The binder, an antibody Fv, covers a patch of loops and the neighbouring helix and strand residues on a heavy-metal-associated domain-containing protein from Gemmatimonadota. All structures here are computed, and each outcome reflects a predicted interface score, not a measured affinity.

Target sequence: METARLKIGGMTCGHCVETVEKVLQNQGGVRNATVHLDSGAADVEYDAGSIAPEQLIAAVEAEGYTAAIGGNSAGGAR

Starting design: VH: EVQLQQSGAELVKAGASVKLSCPASGLTDTFDSTHWVKQRPEQGLEWIGRIDPETGKTKFDPKFQGKATITADTSSNTAYLQLSSLTSEDTAVYYCARQHGNGLHYWGQGTTLTVSS VL: DIQMTQSSSSFSVSLGDRVTITCKATEDIKGYLAWYQQKPGSAPRLLISGASKLQTGVPSRFSGSGSGKDYTLSITSLQTEDVATYYCQQLFGEPQTFGGGTKLEIK

HC and LC mark the binder's heavy and light chains, each numbered sequentially. Each variant is made from the baseline, the best design so far, and compared with it.

## Variant 1

Q: What follows from HC F to W at position 31, S to L at 33 and G to I at 101, with LC L to F at 91? HC F31 packs on target K7 and G9, S33 grazes target T12, and G101 grazes target L37 and D38. LC L91 hydrogen-bonds to target G14, backbone to backbone.

A: Predicted affinity falls, and no reliable pose emerges. All four side chains grow, so crowding is plausible.

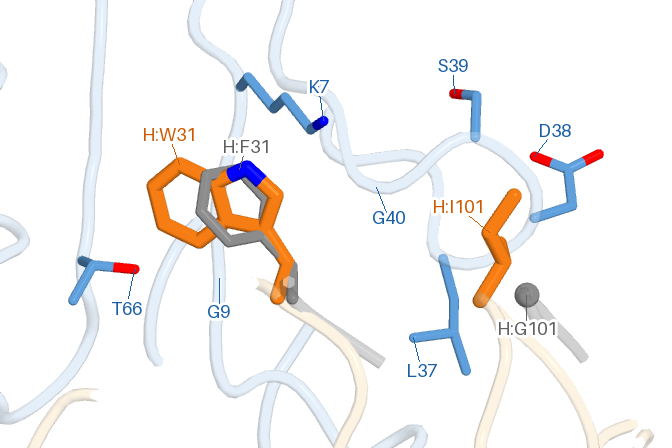
HC F31W and G101I near target K7, G9, L37 and D38, with old side chains gray, new ones orange and target residues blue. Dashes in these pictures mark polar contacts in a single prediction; the text counts only contacts that most of the models share.

## Variant 2

Q: How do HC F to L at position 31 and H to Y at 35 fare with LC Y to S at 32? HC F31 lies against target K7 and G9, and H35 brushes target T12. LC Y32 covers target G14 and L37.

A: The predicted effect is strongly negative, and the pose is uncertain. Losing two aromatic contacts may contribute.

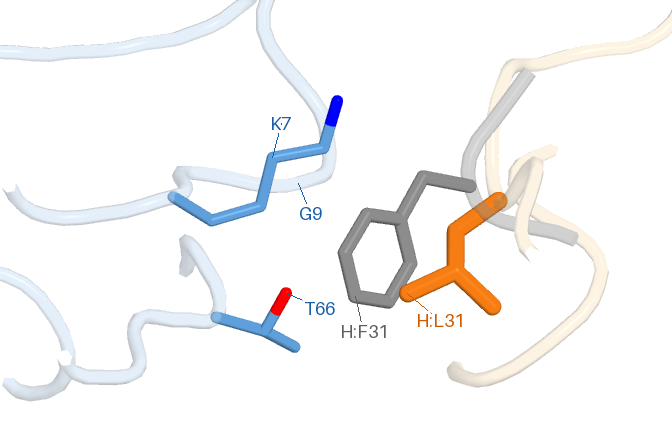
HC F31L, overlaid on the baseline pose, with target K7, G9 and T66.

## Variant 3

Q: HC R50, in CDR-H2, rests against target T12. What does R to L at position 50 do?

A: Predicted affinity rises, and L50 joins the baseline. It still packs on T12. Leucine probably suits the threonine's methyl group without bringing a charge into the interface.

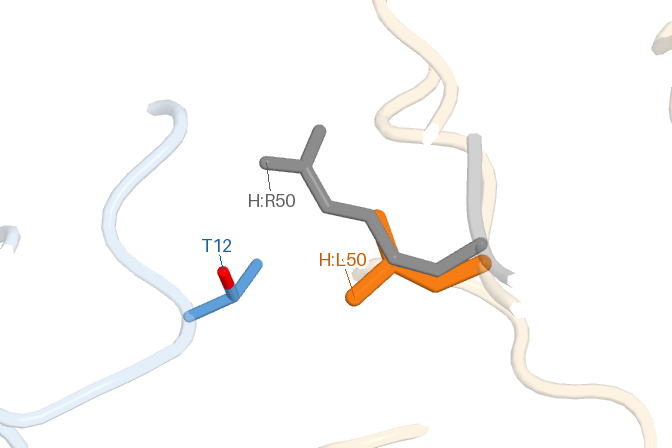
HC R50L beside target T12.

## Variant 4

Q: What about HC F to Y at position 31, T to N at 55 and G to P at 101, plus LC G to V at 93? HC F31 meets target K7. The others only graze the target: T55 at G64 to T66, G101 at L37 and D38, and G93 at H15.

A: The variant is far inferior by the score. HC Y31 loses steady contact, although N55 bonds to the target G64 backbone, P101 packs on target D38 and LC V93 on target H15. These gains may be outweighed by the lost contact or by strain from replacing flexible glycines.

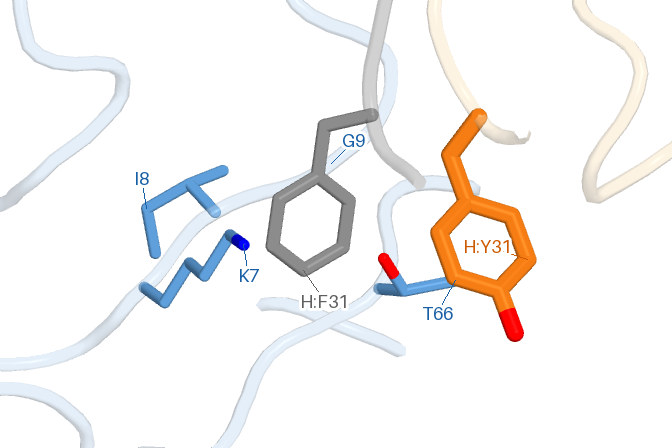
HC F31Y with target K7, G9 and T66.

## Variant 5

Q: What comes of HC D to E at position 29, Q to W at 99 and N to S at 102? D29 brushes target K7. Q99 packs on target T12 and bonds to its backbone, while N102 packs on target L37 and D38 and makes a backbone hydrogen bond to D38.

A: This set is predicted to diminish binding sharply. E29 has no steady contact, W99 lies against T12 and L37, and S102 keeps its packing. Both hydrogen bonds vanish, a likely cost.

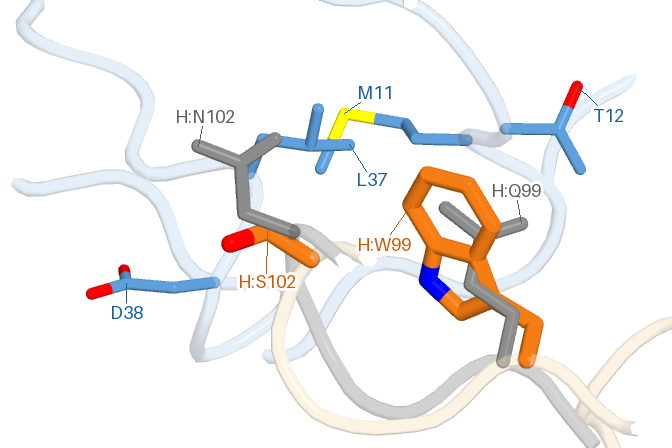
HC Q99W and N102S with target T12, L37 and D38.

## Variant 6

Q: How do HC L to S at position 50 and N to F at 102 combine with LC F to N at 92? HC L50 touches target T12, and N102 target L37 and D38. LC F92 packs on target G14, H15 and E18, with backbone bonds to the first two.

A: Predicted affinity falls steeply. HC S50 loses T12, and F102 packs but drops the D38 bond. LC N92 keeps the backbone bonds and adds a bond to H15, but loses its packing. Reduced nonpolar contact may be responsible.

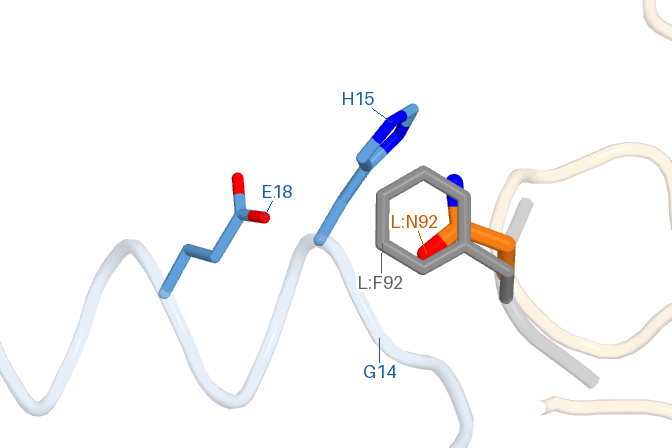
LC F92N with target G14, H15 and E18.

## Variant 7

Q: What happens with HC E to D at position 54 and T to V at 55, plus LC Y to R at 32 and L to V at 91? HC E54 rests on target T66, and T55 skims target G64 to T66. LC Y32 covers target G14 and L37, and L91 bonds to the G14 backbone.

A: A large negative effect is predicted, with no dependable pose. Disturbing two LC neighbours of G14 is one possible cause.

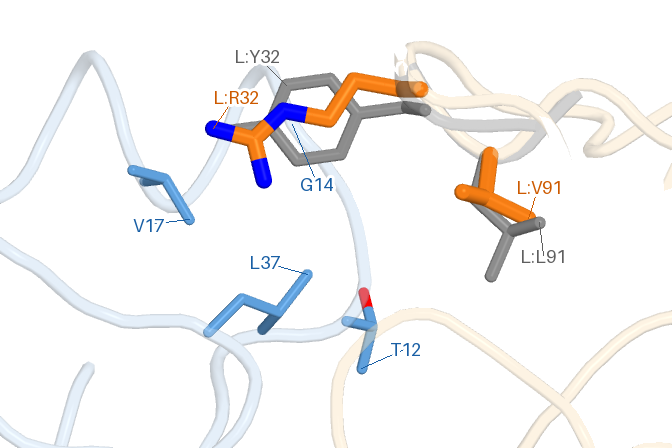
LC Y32R and L91V with target T12, G14 and L37.

## Variant 8

Q: HC D29 grazes target K7, HC G101 grazes target L37 and D38, and LC Y32 covers target G14 and L37. What follows from HC D to V at position 29 and G to I at 101, with LC Y to F at 32?

A: By the score, this is much inferior, and its pose is unresolved. F32 retains the ring, so the missing hydroxyl or either HC replacement could be at fault.

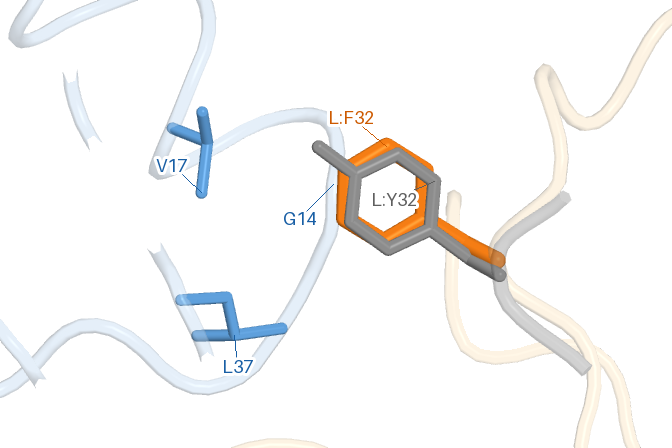
LC Y32F with target G14, V17 and L37.

## Variant 9

Q: What does LC Y to Q at position 32 do alone, where the CDR-L1 tyrosine lies on target G14 and L37?

A: Predicted affinity falls sharply, leaving no trustworthy pose. Glycine has no side chain, so a flat ring can settle close to it while reaching the leucine. Flexible, polar glutamine probably cannot substitute.

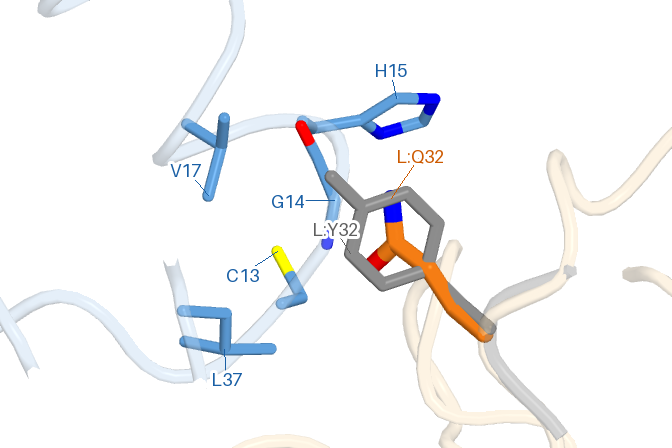
LC Y32Q, overlaid on the baseline pose, with target G14 and L37.

## Variant 10

Q: How do HC F to R at position 31, Q to S at 99 and N to S at 102 fare? F31 contacts target K7, Q99 bonds to target T12, and N102 meets target L37 and D38.

A: Together they are predicted to diminish binding greatly, and the pose is unclear. Arginine may repel K7, and serine may be too short to reach T12.

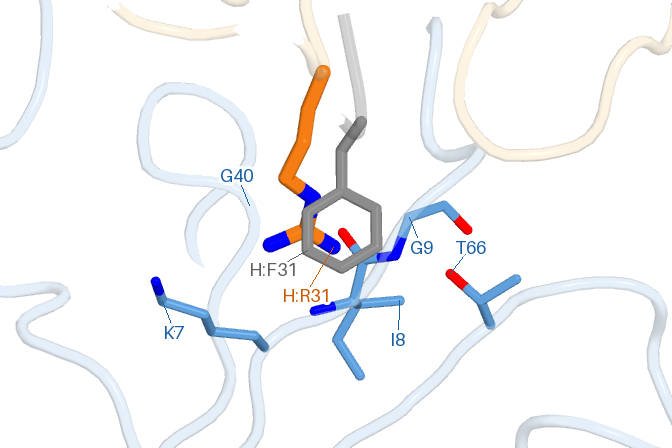
HC F31R with target K7, G9 and T66.

## Variant 11

Q: What about HC F to T at position 31, Q to Y at 99 and G to Y at 101, plus LC Y to N at 32? On the target, F31 meets K7, Q99 bonds to T12, G101 skims L37 and D38, and Y32 covers G14 and L37.

A: The predicted effect is heavily negative. Without a reliable pose the cause is unclear, though asparagine at LC 32 resembles the glutamine of variant 9.

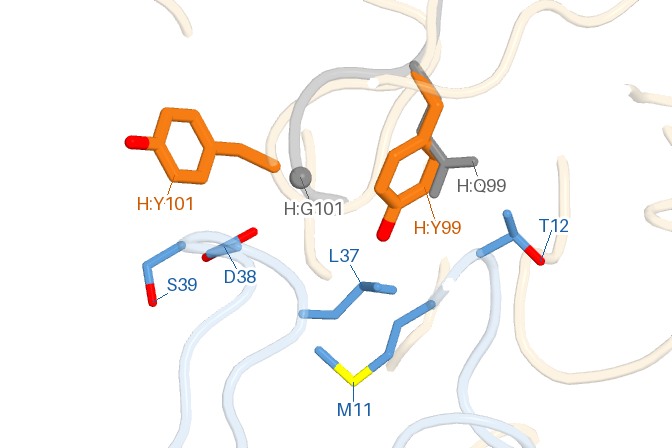
HC Q99Y and G101Y, overlaid on the baseline pose, with target T12, L37 and D38.

## Variant 12

Q: LC K30, in CDR-L1, forms a salt bridge with target E18. What does K to L at position 30 do?

A: Predicted affinity falls a long way, and no convincing pose remains. Leucine cannot pair with the helix's glutamate, which suggests that this charge pair helps anchor the binder.

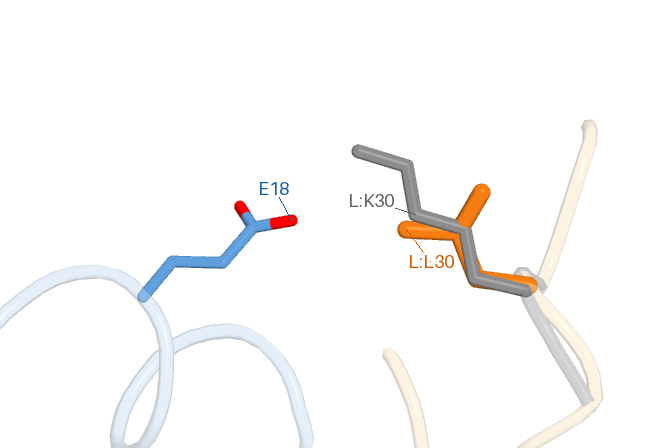
LC K30L, overlaid on the baseline pose, with target E18.

## Variant 13

Q: What comes of HC E to F at position 54, with LC Y to R at 32, G to K at 93 and Q to W at 96? On the target, E54 touches T66, Y32 covers G14 and L37, G93 brushes H15, and Q96 bonds to the T12 backbone.

A: This variant is far inferior by the score, with an uncertain pose. Losing the tyrosine or the T12 bond could each contribute.

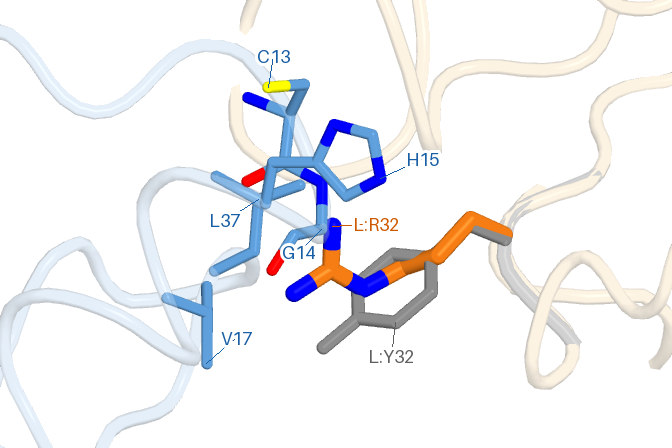
LC Y32R, overlaid on the baseline pose, with target G14 and L37.

## Variant 14

Q: How do HC H to D at position 100 and N to E at 102 fare with LC F to K at 92? HC H100 has no steady contact, and N102 meets target L37 and D38. LC F92 packs on target G14, H15 and E18.

A: The trio is predicted to boost binding and enters the baseline. LC K92 keeps the backbone bonds to G14 and H15 and trades packing for a salt bridge to E18. HC D100 makes no steady contact, and E102 still packs but loses the D38 bond and sits near that like charge. The salt bridge is a plausible source of the gain, though it is not tested alone.

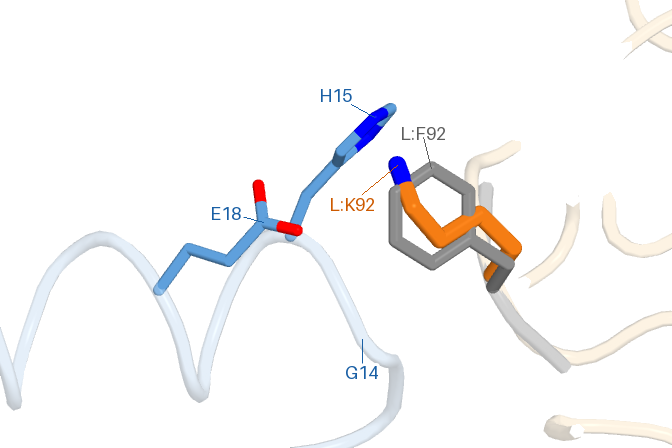
LC F92K with target G14, H15 and E18.

## Variant 15

Q: LC G93, in CDR-L3, just grazes target C13. What does G to S at position 93 do?

A: Predicted affinity is essentially unchanged, so the baseline stands. S93 only brushes target C13 and H15, probably too lightly to matter. A salt bridge appears between HC D100 and target R78, without evident benefit.

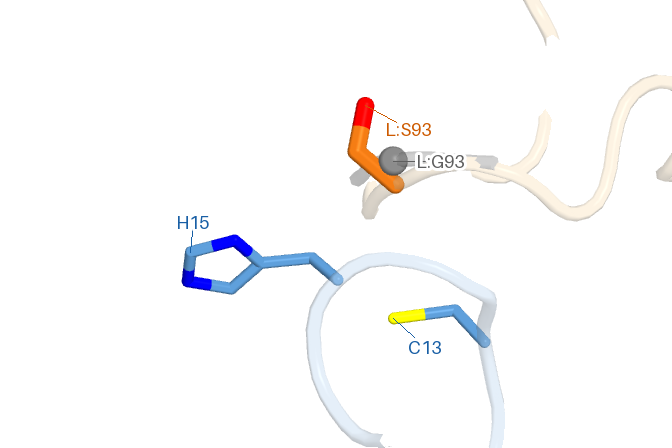
LC G93S with target C13 and H15.

## Variant 16

Q: What follows from HC T to D at position 30, P to L at 53 and E to A at 54, plus LC G to S at 93? HC T30 and P53 lack steady contacts, and E54 hydrogen-bonds to target T66. LC G93 grazes target C13.

A: The predicted effect is positive, and all four are kept. HC A54 packs on target G9, and the unchanged HC K57 now lies against target G64 and bonds to its backbone. HC D30 and L53 lack steady contacts, and LC S93 still grazes C13. CDR-H2 may settle more closely, but no single replacement can be credited.

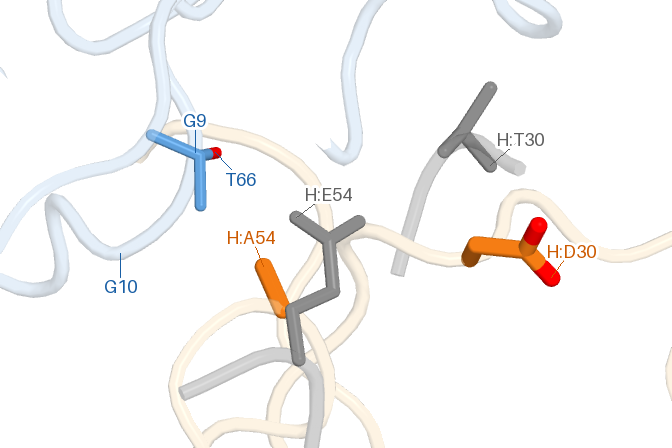
HC E54A and T30D with target G9, G10 and T66.

## What this target wants

Variant 16 is the best design, far superior to the start by the score, with a confidently predicted interface.

Final design: VH: EVQLQQSGAELVKAGASVKLSCPASGLTDDFDSTHWVKQRPEQGLEWIGLIDLATGKTKFDPKFQGKATITADTSSNTAYLQLSSLTSEDTAVYYCARQDGEGLHYWGQGTTLTVSS VL: DIQMTQSSSSFSVSLGDRVTITCKATEDIKGYLAWYQQKPGSAPRLLISGASKLQTGVPSRFSGSGSGKDYTLSITSLQTEDVATYYCQQLKSEPQTFGGGTKLEIK

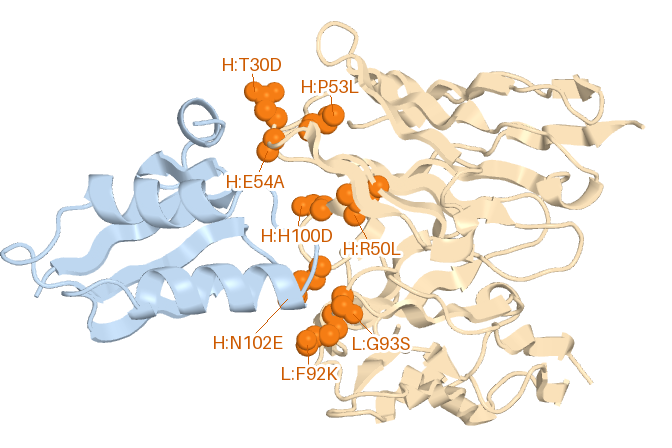
The final complex, with the target pale blue, the binder pale orange and side chains that differ from the start as orange spheres.

The predictions favor positive charge facing target E18, from LC K30 and probably K92, and tyrosine at LC 32 over target G14 and L37. Around target T12, they favor nonpolar leucine over arginine at HC 50, with hydrogen bonds from HC Q99 and LC E94 and Q96. The backbones of LC 91 and 92 hold target G14 and, for 92, H15. At the edges, HC F31 covers target K7, small HC A54 fits against target G9, HC K57 reaches target G64, and LC K53 pairs with target D38.

The clearest things to avoid are losing the charge at LC 30 or the ring at LC 32. Replacing HC F31 or Q99, or enlarging HC G101, also accompanies lower predicted affinity every time, but only in combinations, so those warnings are less certain.